Mutations in an antibody Fv against a Methanocella glutaredoxin-like protein

Target, a glutaredoxin-like protein from Methanocella: MPDVKIYTQPSCGYCNQLKEYLQKHNISFEDKDITKDRTAMDELIHKYKVRATPLLVYGDKTIVGFNPDEINKVLGSEAGQQAEAGAK

Starting Fv, with VH and VL each numbered sequentially: VH: EVQLVQSGAEVKKPGESLKISCKGSGYTFTNDDIGWVRQMPGKGLEWMGDISPYSGETTYSEKFKVQVTISADKSISTAYLQWSSLKASDTAMYYCAREPWLSESGYLFLIIYWGQGTLVTVSS VL: DIVMTQTPLSLSVTPGQPASISCRSSQSLVISDGINALHWYLQKPGQSPQLLIYKASNRYSGVPDRFSGSGSGTDFTLKISRVEAEDVGVYYCSQGLHSPVTFGQGTKVEIK

Computed backbone of the complex, before any changes:
């Protein structure tokens, strides 16, 4: 049950970079492909009010585009805490 | 081919209600959102909001959120813009616009197709 | 809301001369490397707006090659290499990144 959701499309360069970044840092995520999931598309536009991909959602926080610094601020301390806890 | 045909011009008095329409053809109506854009006389373009005919979900510009209602009837491929009580300041041209979700040009949700406009005149 | 600011608001151009319109956004419009959610429209007198340029630099189908768009981030430019009589109207930039969709104030282009 990943707490991170991302809204993506297949030919989106920043979407691929975001996926690779999250995978590299062992962050679980749900990938919502807006070209295959009309409900995901409507959520992007009407719930989150964003007209571009990728969108990362974590709780009430959102990040548009690929921004590693912002991702680290939103997720890094919690992901780091989870990784340290798991290592023990 | 792709056409957005709007209802005819309206002359109304303050306090009256009004519902104008935008009928889409030449594409699968539920595939794209329909947006509404206001242009006051001699002024620029103002996006008012849009609707997904697929889900019925709407987004409003904060300026228009309580002033109008956007709706759609997908069974007749029609979107609507509605006022419960018109003001003189509602006098404007109103365009509907197709907001494609998938296309070579529209993956990033730009406005490509516009209706012909509906002139609404509100005067005492 | 993302504020879009156009300059100039009015241009009077001798036929055959170039024209340049600037558009600035209050926030970055970058989506991915080389892709910006900035679009240009032309509204000719008495007509609905029509798409000219999408994603900052891509001409829409049927748009003459004398129109070109450039820029990235927050600063964008529309250029008309040789203004013709049919180019008269009001030009709008628009951002397509966030709701609400917002437009610049418009630039009225006239032939002198």
């Amino acid at each position: 049950m990943p707490d991170v959701k991302i809204y993506t499309q297949p030919s989106c360069g920043y979407c691929n970079q975001l996926k690779e970044y999250l995978q590299k840092h062992n962050i679980s995520f749900e990938d919502k492909d807006i070209t295959k999931d009309r409900t995901a598309m409507d959520e992007l536009i009407h719930k989150y009010k964003v007209r571009a991909t990728p969108l990362l959602v974590y709780g009430d926080k959102t990040i548009v585009g690929f921004n590693p610094d912002e991702i680290n601020k939103v997720l890094g301390s919690e992901a780091g805490q989870q990784a340290e806890a798991g290592a023990k | 081919e792709v056409q957005l045909v709007q209802s005819g011009a309206e002359v109304k008095k303050p306090g009256e209600s009004l519902k104008i329409s935008c009928k889409g053809s030449g594409y699968t109506f539920t595939n794209d959102d329909i947006g509404w854009v206001r242009q006051m006389p001699g002024k620029g373009l103002e996006w008012m909001g849009d609707i997904s005919p697929y889900s019925g979900e709407t987004t409003y510009s904060e300026k228009f959120k309580v002033q109008v209602t956007i709706s759609a009837d997908k069974s007749i491929s029609t979107a609507y813009l509605q006022w419960s009580s018109l003001k003189a300041s509602d006098t404007a041209m109103y365009y509907c616009a197709r907001e494609p979700w998938l296309s070579e040009s529209g993956y990033l949700f730009l406005i490509i197709y516009w209706g012909q406009g509906t002139l609404v005149t509100v005067s005492s | 809301d993302i504020v879009m600011t156009q300059t100039p608001l009015s241009l009077s151009v001798t036929p055959g001369q170039p024209a340049s319109i600037s558009c600035r956004s209050s926030q970055s419009l970058v989506i991915s490397d080389g892709i910006n959610a900035l679009h240009w429209y032309l509204q000719k007198p008495g007509q609905s707006p029509q798409l000219l340029i999408y994603k900052a630099s891509n001409r829409y189908s049927g748009v003459p090659d004398r129109f070109s768009g450039s820029g990235s981030g927050t600063d964008f430019t529309l250029k008309i290499s040789r203004v013709e009589a049919e180019d008269v109207g009001v030009y709008y930039c628009s951002q397509g990144l966030h709701s609400p969709v917002t437009f610049g104030q418009g630039t009225k282009v006239e032939i002198k």

All structures and effects described here were predicted by computer rather than measured.

The first round made VH S52K in CDR-H2, replacing a serine that hydrogen-bonded to target D42. As a result, predicted affinity decreased, and the starting design remained the parent, the best design so far. The variant could not be placed reliably on the target, so poor accommodation of the long lysine was only a possible explanation.

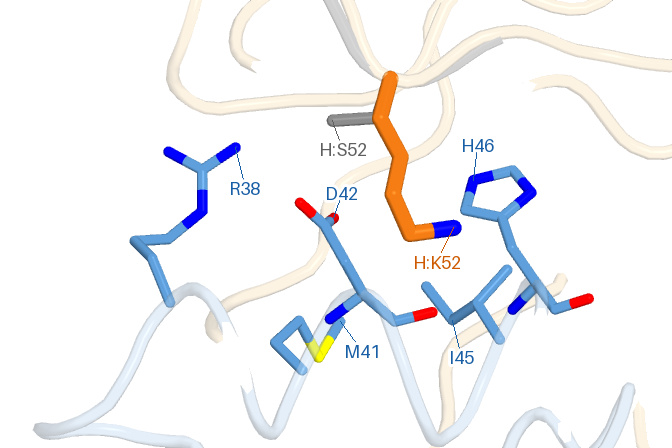
VH S52K laid onto the parent's pose, with the old side chain gray, the new one orange, and target R38, D42, H46 and their neighbors blue. Dashes in these pictures mark polar contacts in a single prediction; the text goes by what most predictions agree on, which may be fewer bonds.

VH T59M changed a CDR-H2 threonine that hydrogen-bonded to target H46 and lay against K49. The binding outlook was likely negative, and the mutation was dropped. No dependable pose emerged, although methionine's lack of a hydroxyl suggested a lost bond.

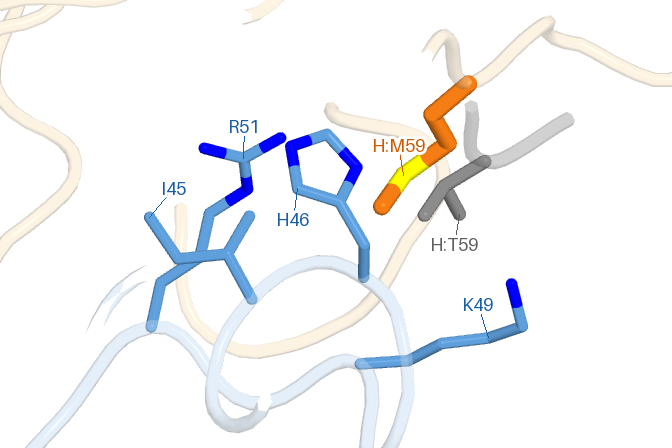
VH T59M beside target H46, K49 and R51.

VH L108V and VL I31V came together. The CDR-H3 leucine had grazed target Q9, R51 and A52, while the CDR-L1 isoleucine rested on A52. With the parent as the baseline, the pair raised predicted affinity, and both were carried forward. VL V31 kept its contact, and VH V108 brushed only target R51. These small changes neither explained the gain nor showed which mutation produced it.

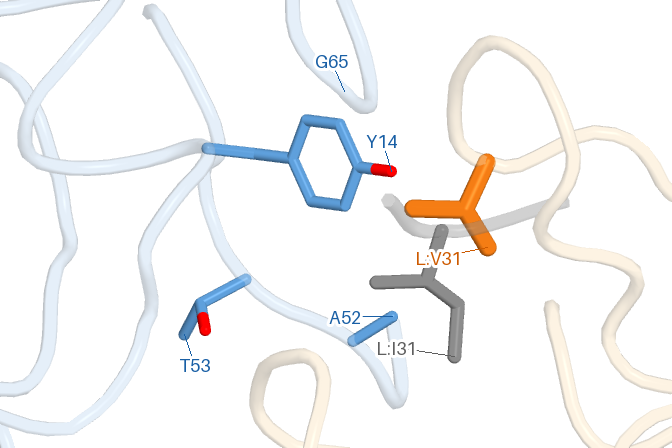
VL I31V near target Y14, A52 and T53.

VH S52N and VH E57D altered the serine, now bonded to target R38 and D42, and a CDR-H2 glutamate lying against target H46. Together they weakened predicted affinity and were discarded. VH N52 bonded only to D42, and VH D57 brought its carboxylate close to that same target acid. The lost bond, charge repulsion or both may have been responsible.

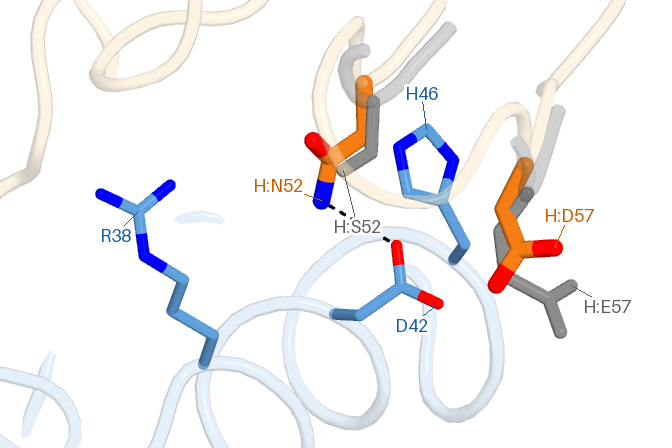
VH S52N and VH E57D with target R38, D42 and H46.

VL H98L replaced a CDR-L3 histidine in marginal contact with target K49, V50, R51 and V64. As a result, predicted affinity increased greatly, and the variant became the parent. The leucine settled against target V50, a nonpolar pairing that probably suited this loop better. CDR-H3 may also have contributed, since VH G106 gained a backbone hydrogen bond to target Q9 and VH F109 now met target I34 and M41.

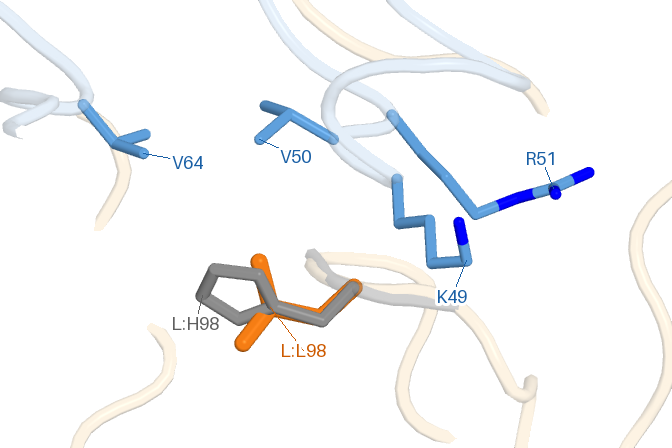
VL H98L among target K49, V50, R51 and V64.

VL S99E changed the adjacent serine, which hydrogen-bonded to target R51 and held K49 through packing and a bond between backbones. The outlook for binding was likely negative, so the parent stood. Glutamate preserved the K49 contacts, leaned on R51 and formed a salt bridge with it. That arginine was already paired with VH D50 and VH E99, and a third acid may have cost more to bury than it returned.

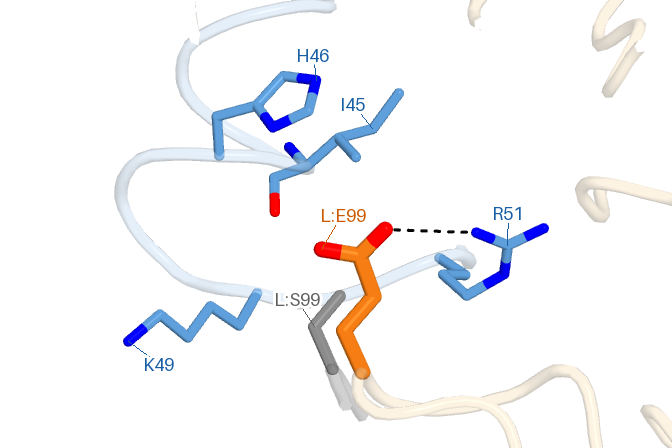
VL S99E with target I45, H46, K49 and R51.

VH T58Q and VH T59E replaced two CDR-H2 threonines. The first had only skimmed target H46, whereas the second hydrogen-bonded to it and lay against K49. Relative to the parent, the pair sharply lowered predicted affinity and was not kept. VH Q58 remained peripheral, while VH E59 exchanged the H46 bonds for a salt bridge to target R51. CDR-H3 lost its recently gained contacts, although VH Y107 now met target Q9. Taken with VH T59M, this suggested that threonine's bonding mattered, though VH T58Q could have shared in the loss.

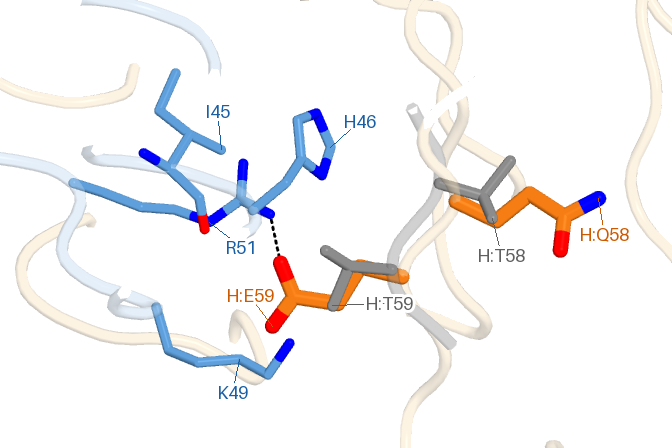
VH T58Q and VH T59E near target H46, K49 and R51.

VL G96S added a side chain to a CDR-L3 glycine at the fringe of target R51. It left predicted affinity about as it was and was not adopted. The serine was likewise scarcely in contact, apparently tolerated without adding anything.

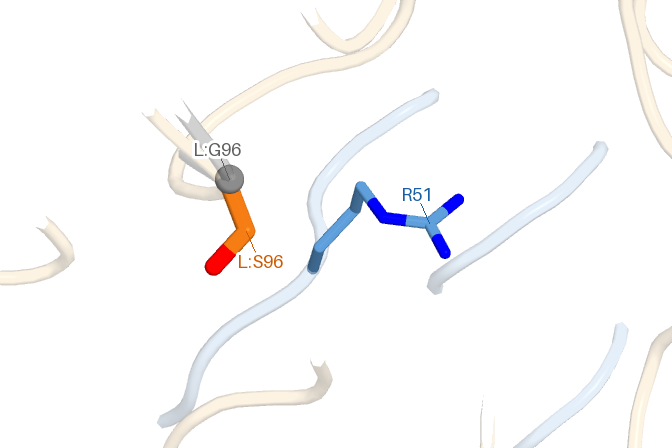
VL G96S beside target R51.

VH S52W put tryptophan in place of the serine bonded to target R38 and D42. Predicted affinity fell steeply as a result, and serine stayed. The ring pressed against both residues without hydrogen-bonding. VH N31 gained a bond to R38, but VH T30 and VH S55 lost their bonds to the target, and VH E57 came near the like charge of D42. All the replacements tried here were consistent with a need for a small polar residue against this helix.

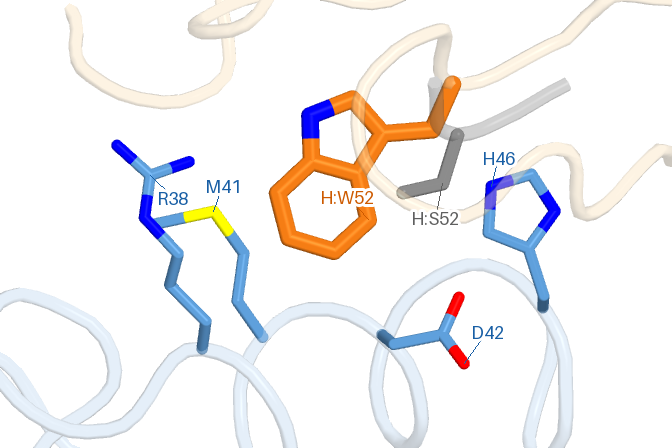
VH S52W with target R38, M41, D42 and H46.

VH D50S in CDR-H2 and VH E99K in CDR-H3 replaced the two acids salt-bridged to target R51. The predicted binding outlook was strongly negative, and both acids were retained. The model found no convincing arrangement for the complex. Removing the arginine's partners while adding a positive charge was a plausible cause, but the two effects could not be separated.

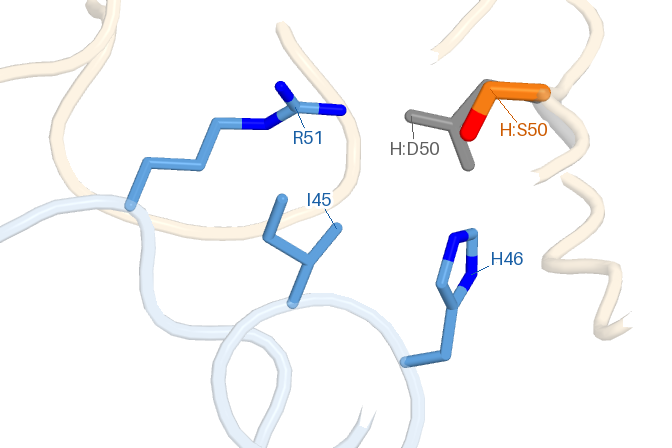
VH D50S near target I45, H46 and R51.

VH Y54Q changed a CDR-H2 tyrosine resting on target R38. Against the parent, it kept predicted affinity near baseline and was not carried forward. Glutamine also lay along R38, suggesting that the ring was dispensable. Elsewhere, VH N31 gained a backbone hydrogen bond to R38, and VH E57 approached the like charge of target D42.

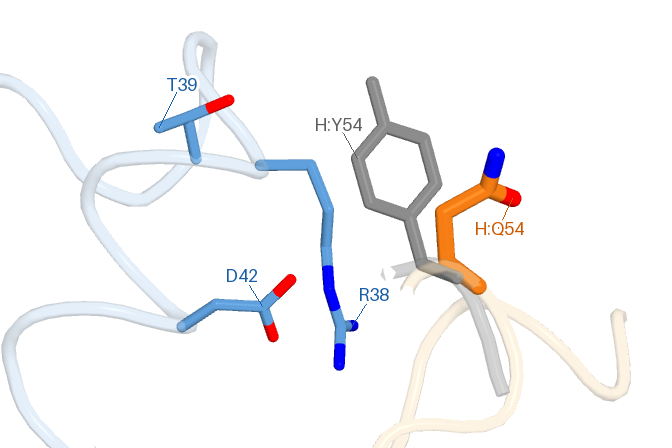
VH Y54Q beside target R38, T39 and D42.

VH Y54E and VL V31Y replaced that tyrosine on target R38 and the valine on target A52. The combination greatly weakened predicted affinity and was set aside. VH E54 hardly reached R38 despite their opposite charges. VL Y31 covered target A52 and T53, but backbone hydrogen bonds from VL D33 to target Y14 and from VH G106 to target Q9 disappeared. The larger ring may have displaced these loops, though lost packing on R38 could also have contributed.

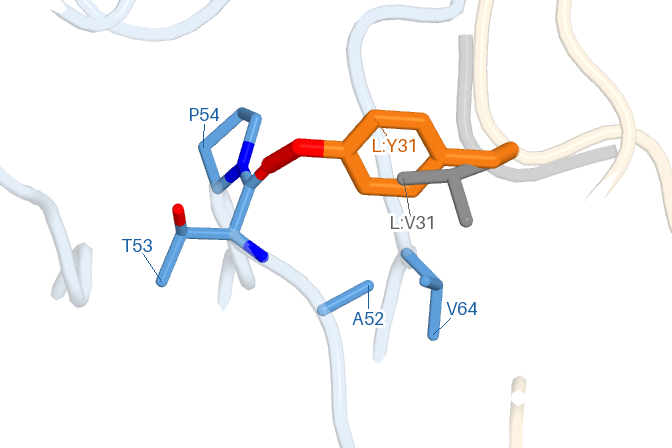
VL V31Y with target A52, T53, P54 and V64.

VH Y54V substituted a small branched residue for the tyrosine on target R38. Predicted affinity held, and the parent was unchanged. Valine maintained the contact, with the same shifts at VH N31 and VH E57 that glutamine had brought. Quite different uncharged side chains thus seemed adequate here.

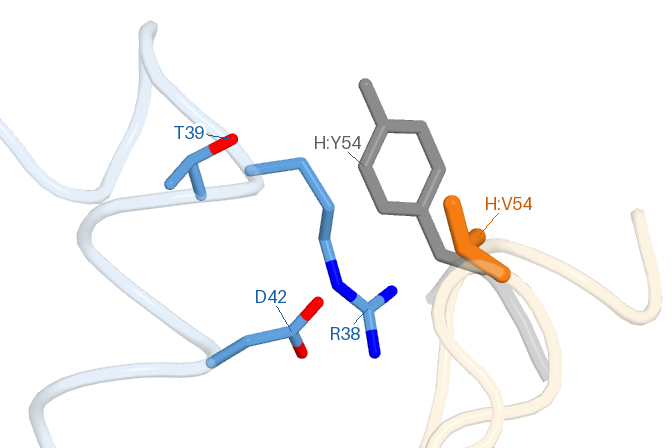
VH Y54V near target R38, T39 and D42.

VH Y107A shortened a CDR-H3 tyrosine that lay on target C12, bonded to the backbone of G13 and shared a main-chain hydrogen bond with T53. The binding outlook was likely neutral, and tyrosine stayed. Alanine kept only the T53 bond, implying that the side chain's contacts brought little net benefit.

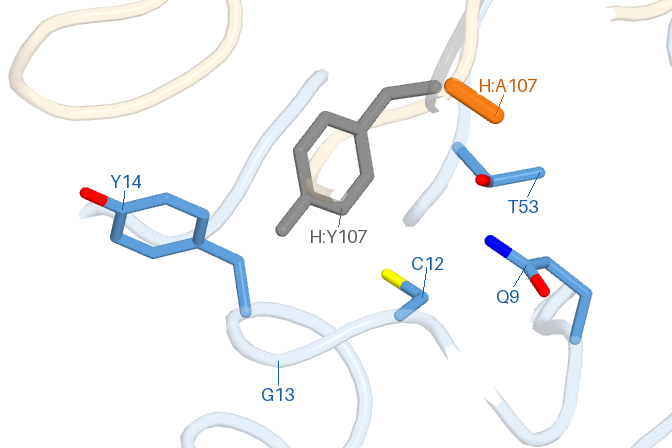
VH Y107A among target C12, G13, Y14 and T53.

VH T30D changed a CDR-H1 threonine whose backbone bonded to target R38. Compared with the parent, it kept predicted affinity at about baseline and was not adopted. The bond survived, presumably because it needed no particular side chain, while VH G106 lost its bond to target Q9 at no evident cost.

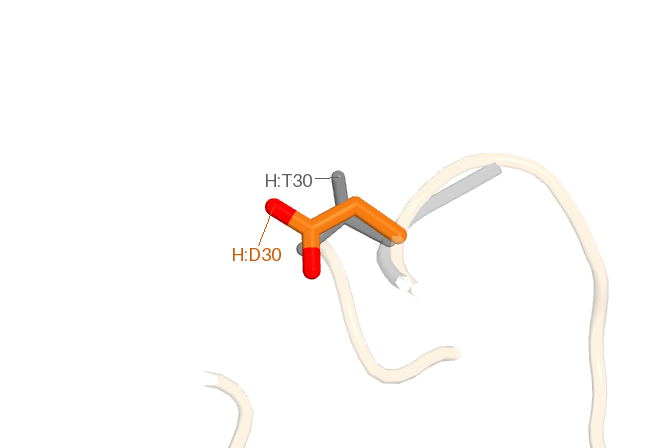
VH T30D, with no target residue close enough to be drawn.

VL V101D introduced an acid where a CDR-L3 valine lay against target R51. It weakened predicted affinity and was dropped. Aspartate kept the packing and added a salt bridge, but VL S99 lost its hydrogen bond to R51. As with VL S99E, extra charge around this already paired arginine appeared to be a poor exchange.

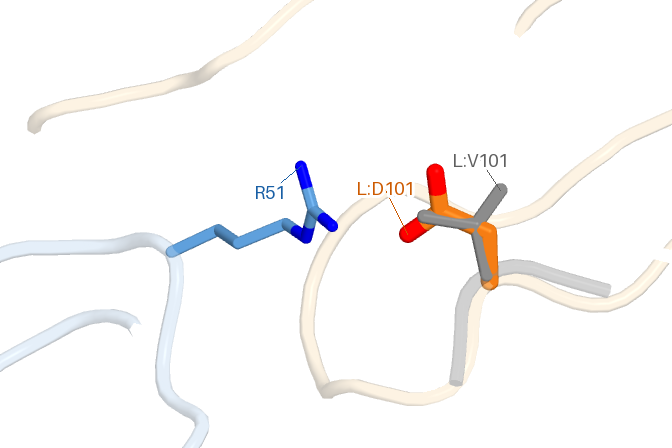
VL V101D beside target R51.

VH F109L replaced a CDR-H3 phenylalanine that contacted target I34, M41, I45 and R51 and shared a backbone hydrogen bond with R51. As a result, predicted affinity increased, giving a new parent. Leucine retained that bond and the packing on I45 and R51, while VH W101 gained contacts with target L44, I45 and R51. The smaller residue probably let the tryptophan settle closer.

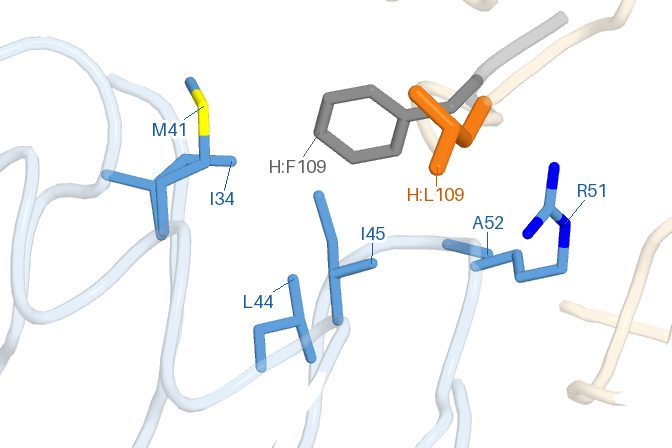
VH F109L among target I34, M41, L44, I45 and R51.

VH D33N neutralized a CDR-H1 aspartate that hydrogen-bonded to target H46 and sat near the acidic D42. It left predicted affinity essentially as it was, and the parent stood. Asparagine kept the bond without the like-charge pairing, and VH Y107 gained packing on target G13. The contacts did not explain why no benefit followed.

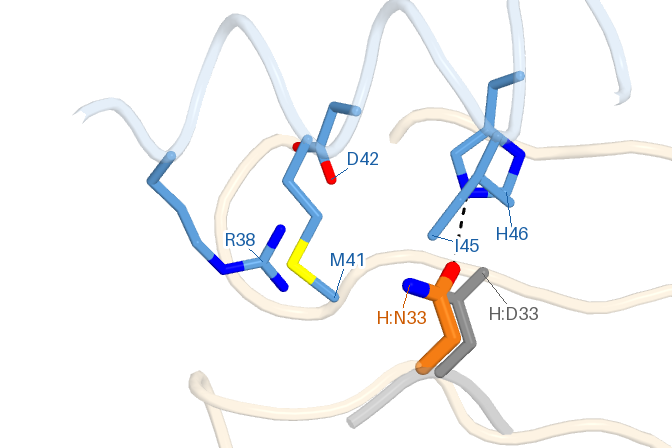
VH D33N near target R38, D42 and H46.

The best design overall carried VH L108V, VH F109L, VL I31V and VL H98L. Its interface was modelled with confidence, and it was predicted to bind far better than the starting Fv.

Final sequence: VH: EVQLVQSGAEVKKPGESLKISCKGSGYTFTNDDIGWVRQMPGKGLEWMGDISPYSGETTYSEKFKVQVTISADKSISTAYLQWSSLKASDTAMYYCAREPWLSESGYVLLIIYWGQGTLVTVSS VL: DIVMTQTPLSLSVTPGQPASISCRSSQSLVVSDGINALHWYLQKPGQSPQLLIYKASNRYSGVPDRFSGSGSGTDFTLKISRVEAEDVGVYYCSQGLLSPVTFGQGTKVEIK

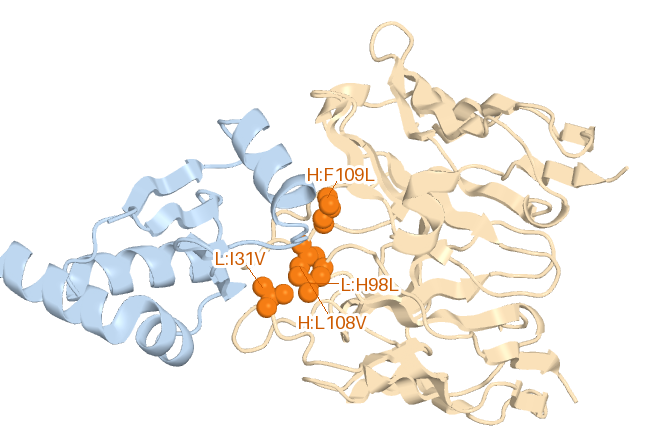
The whole final complex, with the target pale blue, the binder pale orange and side chains that differ from the start as orange spheres.

The predictions favored a binder organized around target R51, with acids at VH 50 and 99, serine at VL 99 and valine at VL 101. Along the helix bearing target R38, D42 and H46, they favored small hydroxyl residues, namely serine at VH 52 and threonine at VH 59. The gains traceable to single mutations came from leucines, one at VL 98 against target V50 and one at VH 109, which shared the surface around target I45 with VH W101. VH 30, 33 and 107 and VL 96 tolerated the changes tried, and VH 54 accepted uncharged replacements.

The predictions argued against larger residues at VH 52, replacing VH T59, and either removing the pair of acids around target R51 or crowding in more. Bulk at VL 31 and an acid at VH 54 were suspect, though tested only together. Against this target, well-fitted nonpolar side chains and intact hydrogen bonds were predicted to serve better than additional salt bridges.